Q: The target is a CBS domain-containing protein from Gammaproteobacteria, possibly just one domain of it.

Target sequence: MRSTAVKDHISKIHLVFNPDMDVTNAINKLVELKINAAPVVNDQGDVVGLLTERDCLSAALKSGYFAESVGKVSDFMSKDVRLIEADESILHVAEQAEHERLKQYLVLDENRLIGYLGHHEILKALIVLRGAV

Starting nanobody, numbered sequentially along the chain: EVQLVESGGGLVQPGGSLRLSCAASGRTDKIKISGWFRQAPGKGRELVASIFNPVGLTYYPDSVEGRFTISRDNAKRMVYLQMNSLRAEDTAVYYCAASRDGYDFYELDYWGQGTQVTVSS

Here is the predicted structure of the unmutated complex.
Amino acid sequence: MRSTAVKDHISKIHLVFNPDMDVTNAINKLVELKINAAPVVNDQGDVVGLLTERDCLSAALKSGYFAESVGKVSDFMSKDVRLIEADESILHVAEQAEHERLKQYLVLDENRLIGYLGHHEILKALIVLRGAV
Amino acid sequence: EVQLVESGGGLVQPGGSLRLSCAASGRTDKIKISGWFRQAPGKGRELVASIFNPVGLTYYPDSVEGRFTISRDNAKRMVYLQMNSLRAEDTAVYYCAASRDGYDFYELDYWGQGTQVTVSS
């Protein structure tokens, strides 16, 4: 039986931002590394948001048009970040995401951030579980 | 102002294990990223493991995932790399690196001198 635990279906995180970081620098890094979202973590270690590609598009248009600093990561990030535990069921999470129209989750294991789960990861997991032998 | 010293390298047979250690000294109180890189002869330096200290987030490229584990001991100011199931292609000089203010796992500010790991029959 294939695992339904969220931890077995996450994407790796290898980029984080600080809320006070210049948003243009954050956008450049997301594009350079081909990453569509990254968590925002303050100096105390708290996850305070998520900077997504949609957030970046808004900031990039402001930056390109006016050629001035447009603000900080905290000015553009998504603040309503849903956190879930590594051992939760991916099937339960998929149902929750559909019902609440949630797009993205950060995954914790014993208060440690271990990964990212978006629609792509959820859909991939559902396909894998349907095909399990 | 941060000094890093690696140890634990050596010669090992394929399938074997080694544990690398990195001792940090100086102004270590705000290190946010610690990492291990390697450089094989004639190749560029590549990231093999990193840890983002505020939340304990680890990252490994696919080439070492499941075989290498980074860990740290803040009380001892140590960062470790456990390397299992070693292969000939893991032969390289391994470097410990750290950053106090960086958010980029690939470009770190402080580097050790390196320790040689050789995987050979």

A: All structures and outcomes here are computed rather than measured, with binding judged from models of the complex.

Q: What does the first trial, Tyr59→Ile in the nanobody's CDR2, do?

A: It gives a poorer predicted binder than the starting design. Tyr59 packs against the target's Lys12 and His14, whereas the isoleucine variant has no reliable pose. A short, branched side chain may be a weak substitute for a flat ring lying against these two residues.

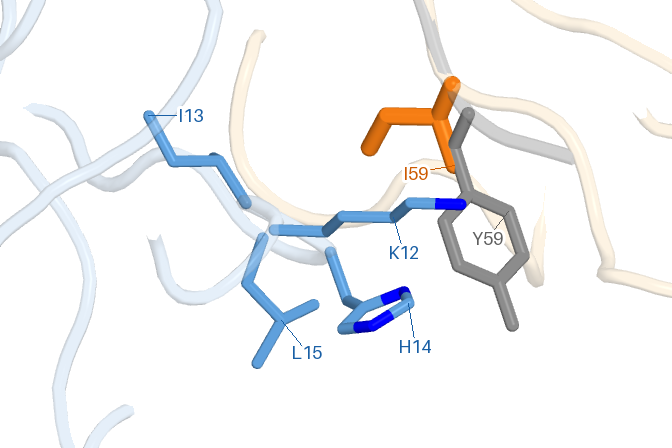
Tyr59→Ile beside target Lys12 and His14, with the old side chain gray, the new one orange and the target's residues blue. These views use one predicted model apiece and draw its polar contacts as dashes; a bond that most other predictions lack is treated as absent in the text.

Q: And Tyr59→Phe, which keeps the ring?

A: This too is a poorer predicted binder, and the model cannot place it with confidence. Phenylalanine lacks only the hydroxyl, so a ring alone seems insufficient beside the target's Lys12 and His14. Tyr59 shows no hydrogen bond to the target, however, so its contacts don't explain why the hydroxyl would matter.

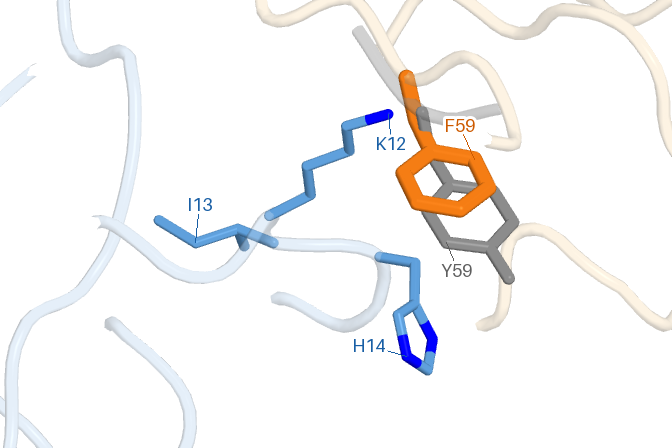
Tyr59→Phe with target Lys12, Ile13 and His14.

Q: How does Tyr106→Pro in CDR3 fare?

A: The result is a poorer predicted binder. Tyr106 hydrogen-bonds to the target's His14 and rests against both His14 and Leu33. Proline has neither the reach nor the hydroxyl, and it restricts the loop's backbone. Any of these could be why no dependable pose emerges.

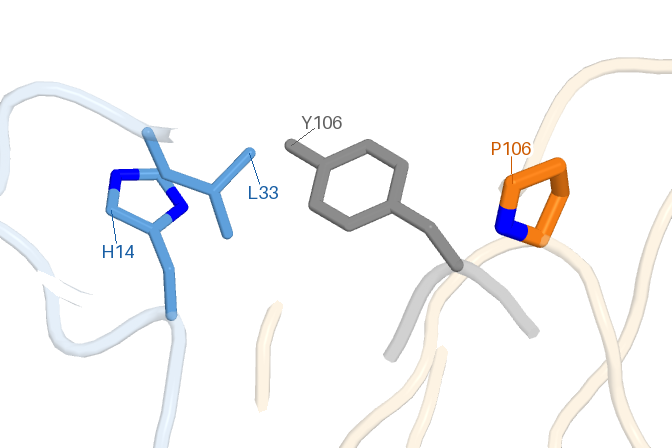
Tyr106→Pro with target His14 and Leu33.

Q: What about Phe52→Leu in CDR2?

A: Leucine makes a poorer predicted binder. Phe52 covers the target's Val16 and Val41, a nonpolar patch, while the variant's placement is uncertain. Leucine is also hydrophobic, so the breadth and shape of the ring probably count as well.

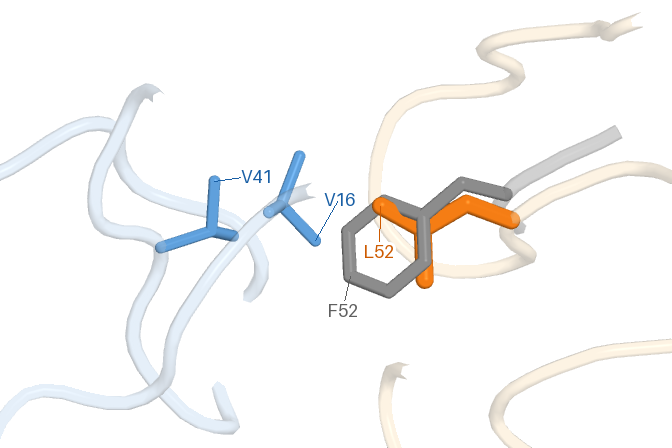
Phe52→Leu with target Val16 and Val41.

Q: Back at position 59, what comes of Tyr59→Met?

A: It is a poorer predicted binder, again without a trustworthy pose. Methionine is long and flexible, but apparently cannot replace tyrosine against the target's Lys12 and His14. Like isoleucine and phenylalanine, it lacks the combination of a ring and a polar tip.

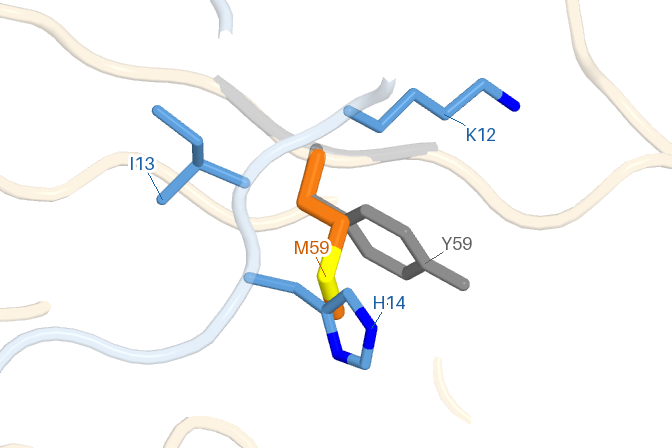
Tyr59→Met laid onto the earlier design's pose, with target Lys12, Ile13 and His14.

Q: What happens with Tyr103→Ala in CDR3?

A: The edit yields a poorer predicted binder. Tyr103 lies along the target's Val16, Phe17 and Asn18 and hydrogen-bonds to Asn18. Alanine leaves just a methyl group, and the loss of so much surface plausibly explains why the complex cannot be modelled with confidence.

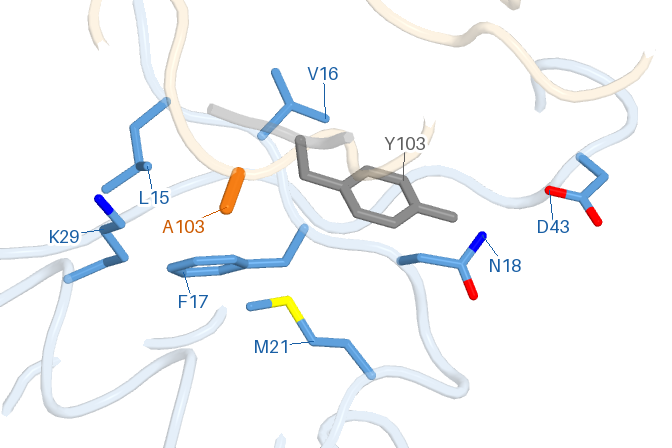
Tyr103→Ala with target residues including Val16, Phe17 and Asn18.

Q: And Leu57→Met in CDR2?

A: That is a poorer predicted binder, with no convincing pose. Leu57 nestles against a hydrophobic cluster formed by the target's Ile13, Leu113 and Ile114. Methionine is similar in size but unbranched and more flexible, so it may fit the cluster less snugly.

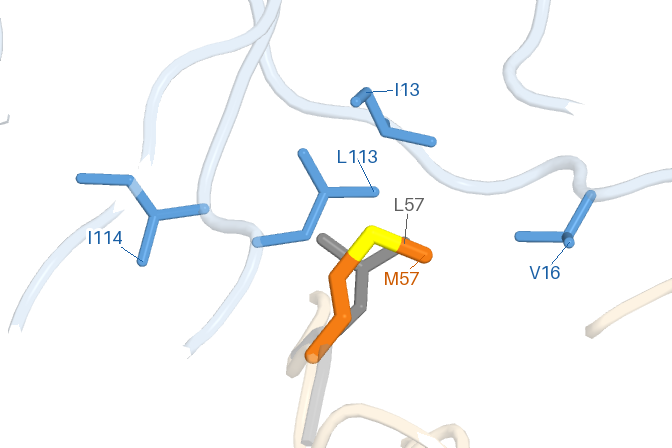
Leu57→Met with target Ile13, Val16, Leu113 and Ile114.

Q: What does Phe52→Pro do?

A: Proline gives a poorer predicted binder whose position on the target is unresolved. It removes the ring that covers the target's Val16 and Val41 and may also distort CDR2. Together with the leucine result, this suggests that the site prefers a large aromatic side chain.

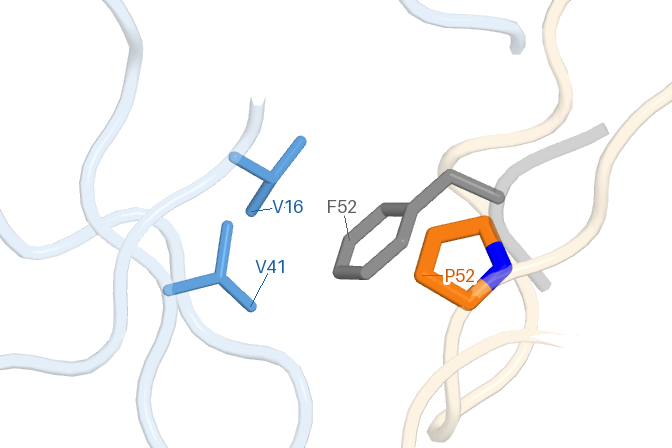
Phe52→Pro with target Val16 and Val41.

Q: How does Phe105→Val in CDR3 turn out?

A: It is a better predicted binder and becomes the template. Phe105 only packs against the target's His14, while Val105 keeps that contact and adds a hydrogen bond between their backbones. The smaller side chain may let the loop settle closer.

Other contacts shift too. The nanobody's Phe52 leaves the target's Val41 and gains His14 and Leu15, and its Pro54 reaches the target's Asp43. The hydrogen bonds from Tyr103 to target Asn18 and from Tyr106 to target His14 disappear, so the gain may reflect the whole rearrangement.

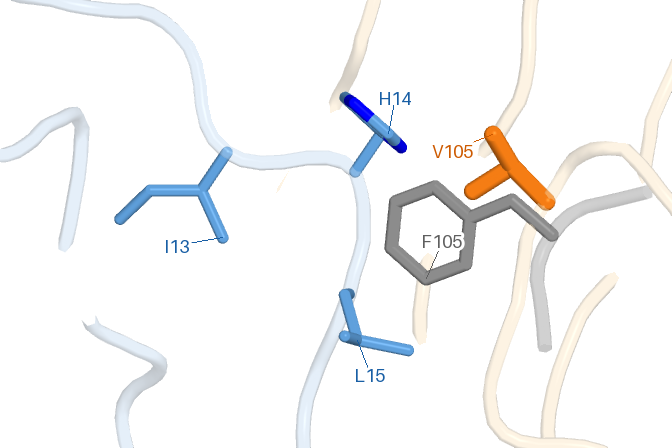
Phe105→Val with target Ile13, His14 and Leu15.

Q: On this new template, what about Val55→Lys in CDR2?

A: The variant is a far poorer predicted binder. Val55 sits against the target's Val41, and with lysine there is no credible pose. A long, charged side chain probably suits this close, nonpolar contact badly.

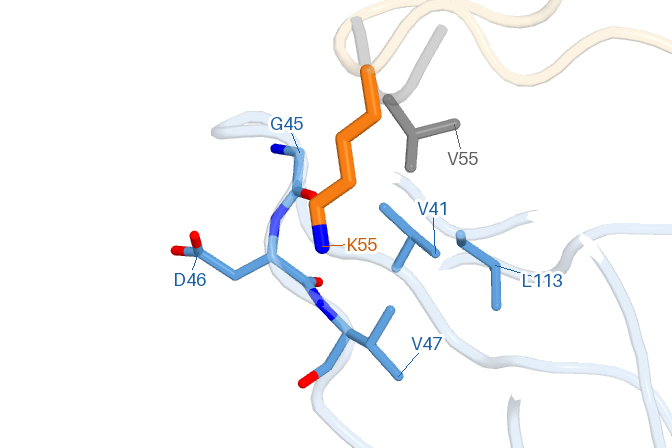
Val55→Lys laid onto the earlier design's pose, with target residues including Val41, Val47 and Leu113.

Q: And Tyr59→Thr?

A: Threonine makes a far poorer predicted binder than the template, and it cannot be placed reliably. It has a hydroxyl but is probably too short to span the target's Lys12 and His14 as Tyr59 does. Neither a ring alone nor a hydroxyl alone seems to replace tyrosine.

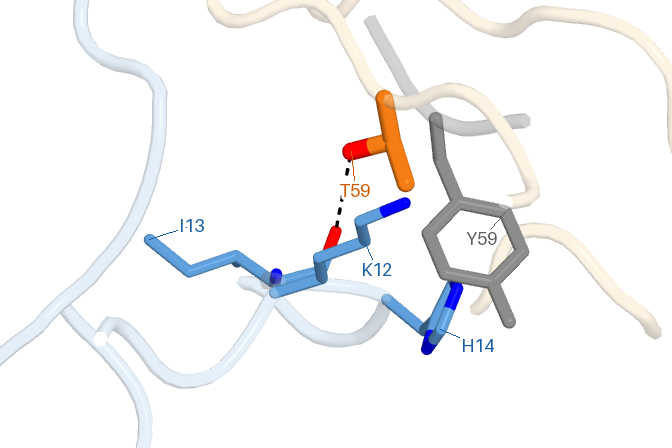
Tyr59→Thr with target Lys12, Ile13 and His14.

Q: What comes of Pro54→Lys in CDR2?

A: This is a better predicted binder, so the template now carries Lys54 along with Val105. Pro54 packs against the target's loop of Asp43, Gln44 and Gly45, whereas lysine only grazes it. The contacts don't explain the gain. A positive charge near Asp43 or a freer backbone could help, but Lys54 shows no salt bridge.

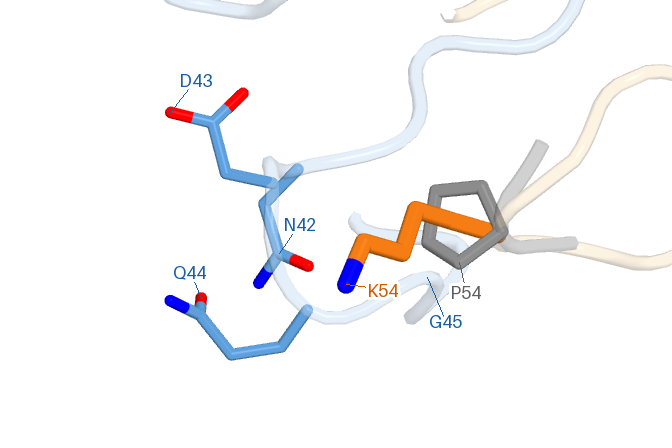
Pro54→Lys with target Asn42, Asp43, Gln44 and Gly45.

Q: What does Val55→Trp do next door?

A: It produces a far poorer predicted binder, with no secure pose. In this template, Val55 fits against the target's Val41 and Leu113. Tryptophan is largely nonpolar but much bulkier, and since lysine also fares badly, the likely lesson is that this spot has little spare room.

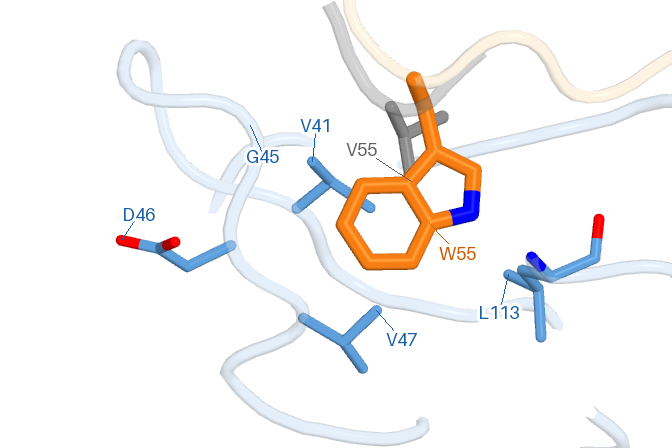
Val55→Trp with target residues including Val41, Val47 and Leu113.

Q: How about Tyr106→Leu?

A: Leucine gives a poorer predicted binder. Tyr106 still leans on the target's His14 in this template, while Leu106 scarcely reaches it. As with proline, the shorter, nonaromatic side chain seems to offer the histidine too little surface.

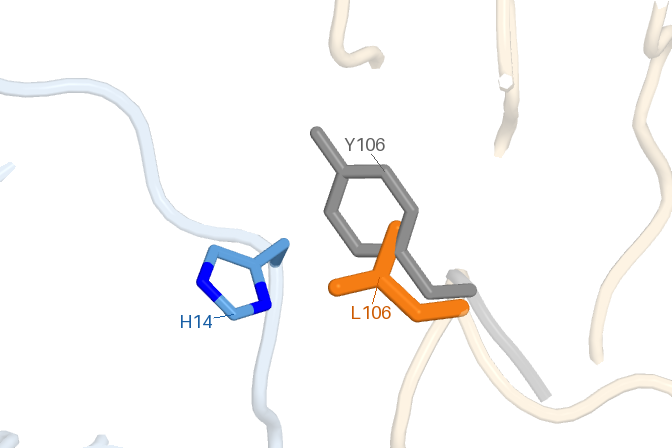
Tyr106→Leu with target His14.

Q: What is the outcome of Asp104→Tyr in CDR3?

A: It is a better predicted binder, and Tyr104 joins Lys54 and Val105 in the template. Asp104 hydrogen-bonds to the target's His14 and both touches and forms a salt bridge with Lys29. Tyr104 gives these up and packs against the target's His14, Leu15 and Leu33, while the nanobody's Tyr106 loses its contact with His14.

Covering two leucines with a ring may be worth more than the polar bonds, since charged groups at a protein's surface are already well satisfied by water.

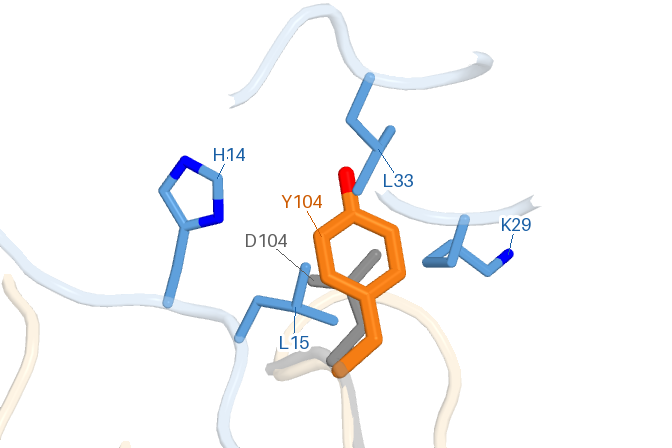
Asp104→Tyr with target His14, Leu15, Lys29 and Leu33.

Q: What does Tyr103→Ala do in this changed CDR3?

A: Here it makes a far poorer predicted binder. Tyr103 now packs against the target's Leu15, Phe17, Met21 and Lys29, and its backbone hydrogen-bonds to that of Val16. Alanine keeps the backbone bond but packs only against Phe17. That points to the ring's broad, mostly hydrophobic contact as the main contribution.

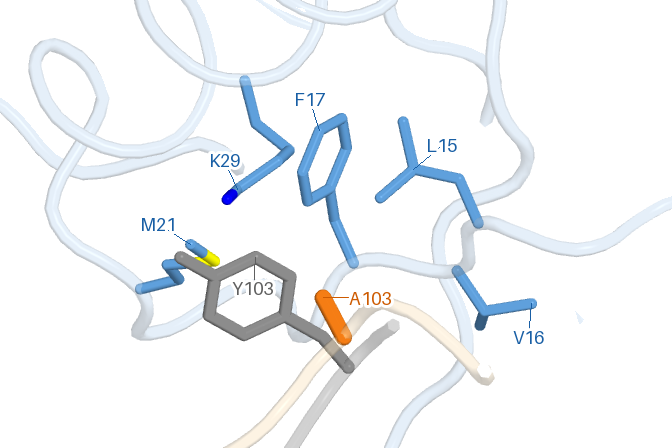
Tyr103→Ala with target Leu15, Val16, Phe17, Met21 and Lys29.

Q: And Val105→Leu?

A: The edit gives a poorer predicted binder. Both residues pack against the target's His14 and make the same backbone hydrogen bond to it, so the contacts don't account for the difference. Valine's advantage over both leucine and phenylalanine may come from its compactness, or from its preference for an extended backbone.

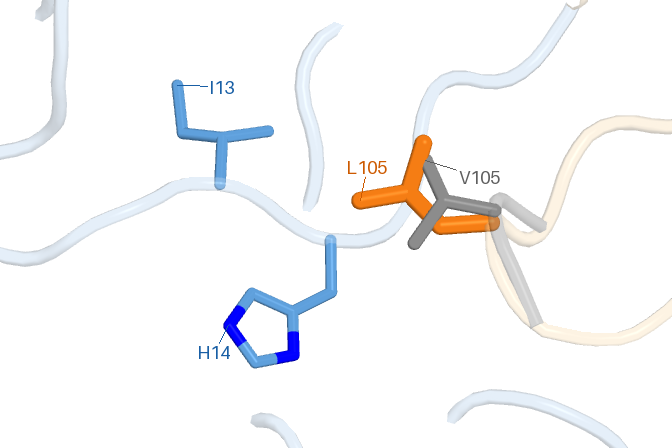
Val105→Leu with target Ile13 and His14.

Q: How does Leu57→Met fare on the current template?

A: It is a far poorer predicted binder. Leu57 touches the target's Ile13, Leu113 and Ile114, while Met57 keeps the first two and loses Ile114. This supports the idea that leucine's branched tip fills the cluster more completely.

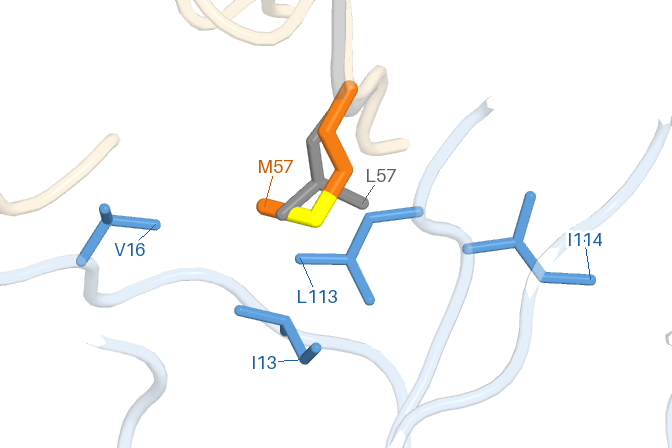
Leu57→Met with target Ile13, Val16, Leu113 and Ile114.

Q: Which design comes out best overall?

A: The template carrying Pro54→Lys/Asp104→Tyr/Phe105→Val. It is a far better predicted binder than the starting nanobody, although its modelled interface is only moderately confident.

Its sequence is: EVQLVESGGGLVQPGGSLRLSCAASGRTDKIKISGWFRQAPGKGRELVASIFNKVGLTYYPDSVEGRFTISRDNAKRMVYLQMNSLRAEDTAVYYCAASRDGYYVYELDYWGQGTQVTVSS

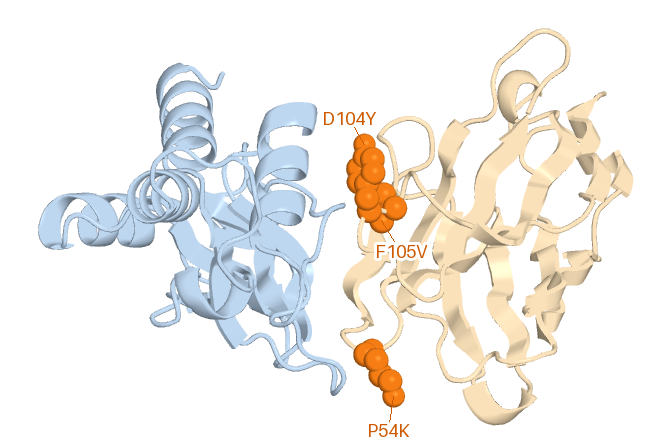
The whole final complex, with the target pale blue, the nanobody pale orange and the side chains that differ from the start as orange spheres.

Q: So what does this target want from a binder?

A: The predictions favor close packing along the target's stretch from Lys12 to Phe17 and on the hydrophobic residues around it. In CDR3, that means tyrosine at 103 against the target's Leu15, Phe17, Met21 and Lys29, tyrosine at 104 over His14, Leu15 and Leu33, and a compact valine at 105. The backbones of 103 and 105 pair with the target's Val16 and His14.

In CDR2, they favor phenylalanine at 52 against the target's His14, Leu15 and Val16, a small valine at 55 beside Val41 and Leu113, leucine at 57 in the Ile13, Leu113 and Ile114 cluster, and tyrosine at 59 against Lys12 and His14. Lysine is preferred to proline at 54, for unclear reasons.

Polar contacts complete the modelled interface, though no trial tests them. The nanobody's Asp62 and Glu65 form salt bridges with the target's Lys12, which also has a hydrogen bond to the backbone of Tyr60. The nanobody's Lys32 pairs with target Asp43, and its Glu107 pairs with target Lys29 while lying near the like-charged Glu32.

The predictions argue against losing the rings at 52 and 103, replacing Tyr59 even with phenylalanine, adding bulk or charge at 55, using methionine at 57 or enlarging 105. Proline and leucine at 106 are also disfavored, though both are tested only before Tyr104 arrives. On this surface, the shape of a side chain appears to matter as much as its hydrophobicity.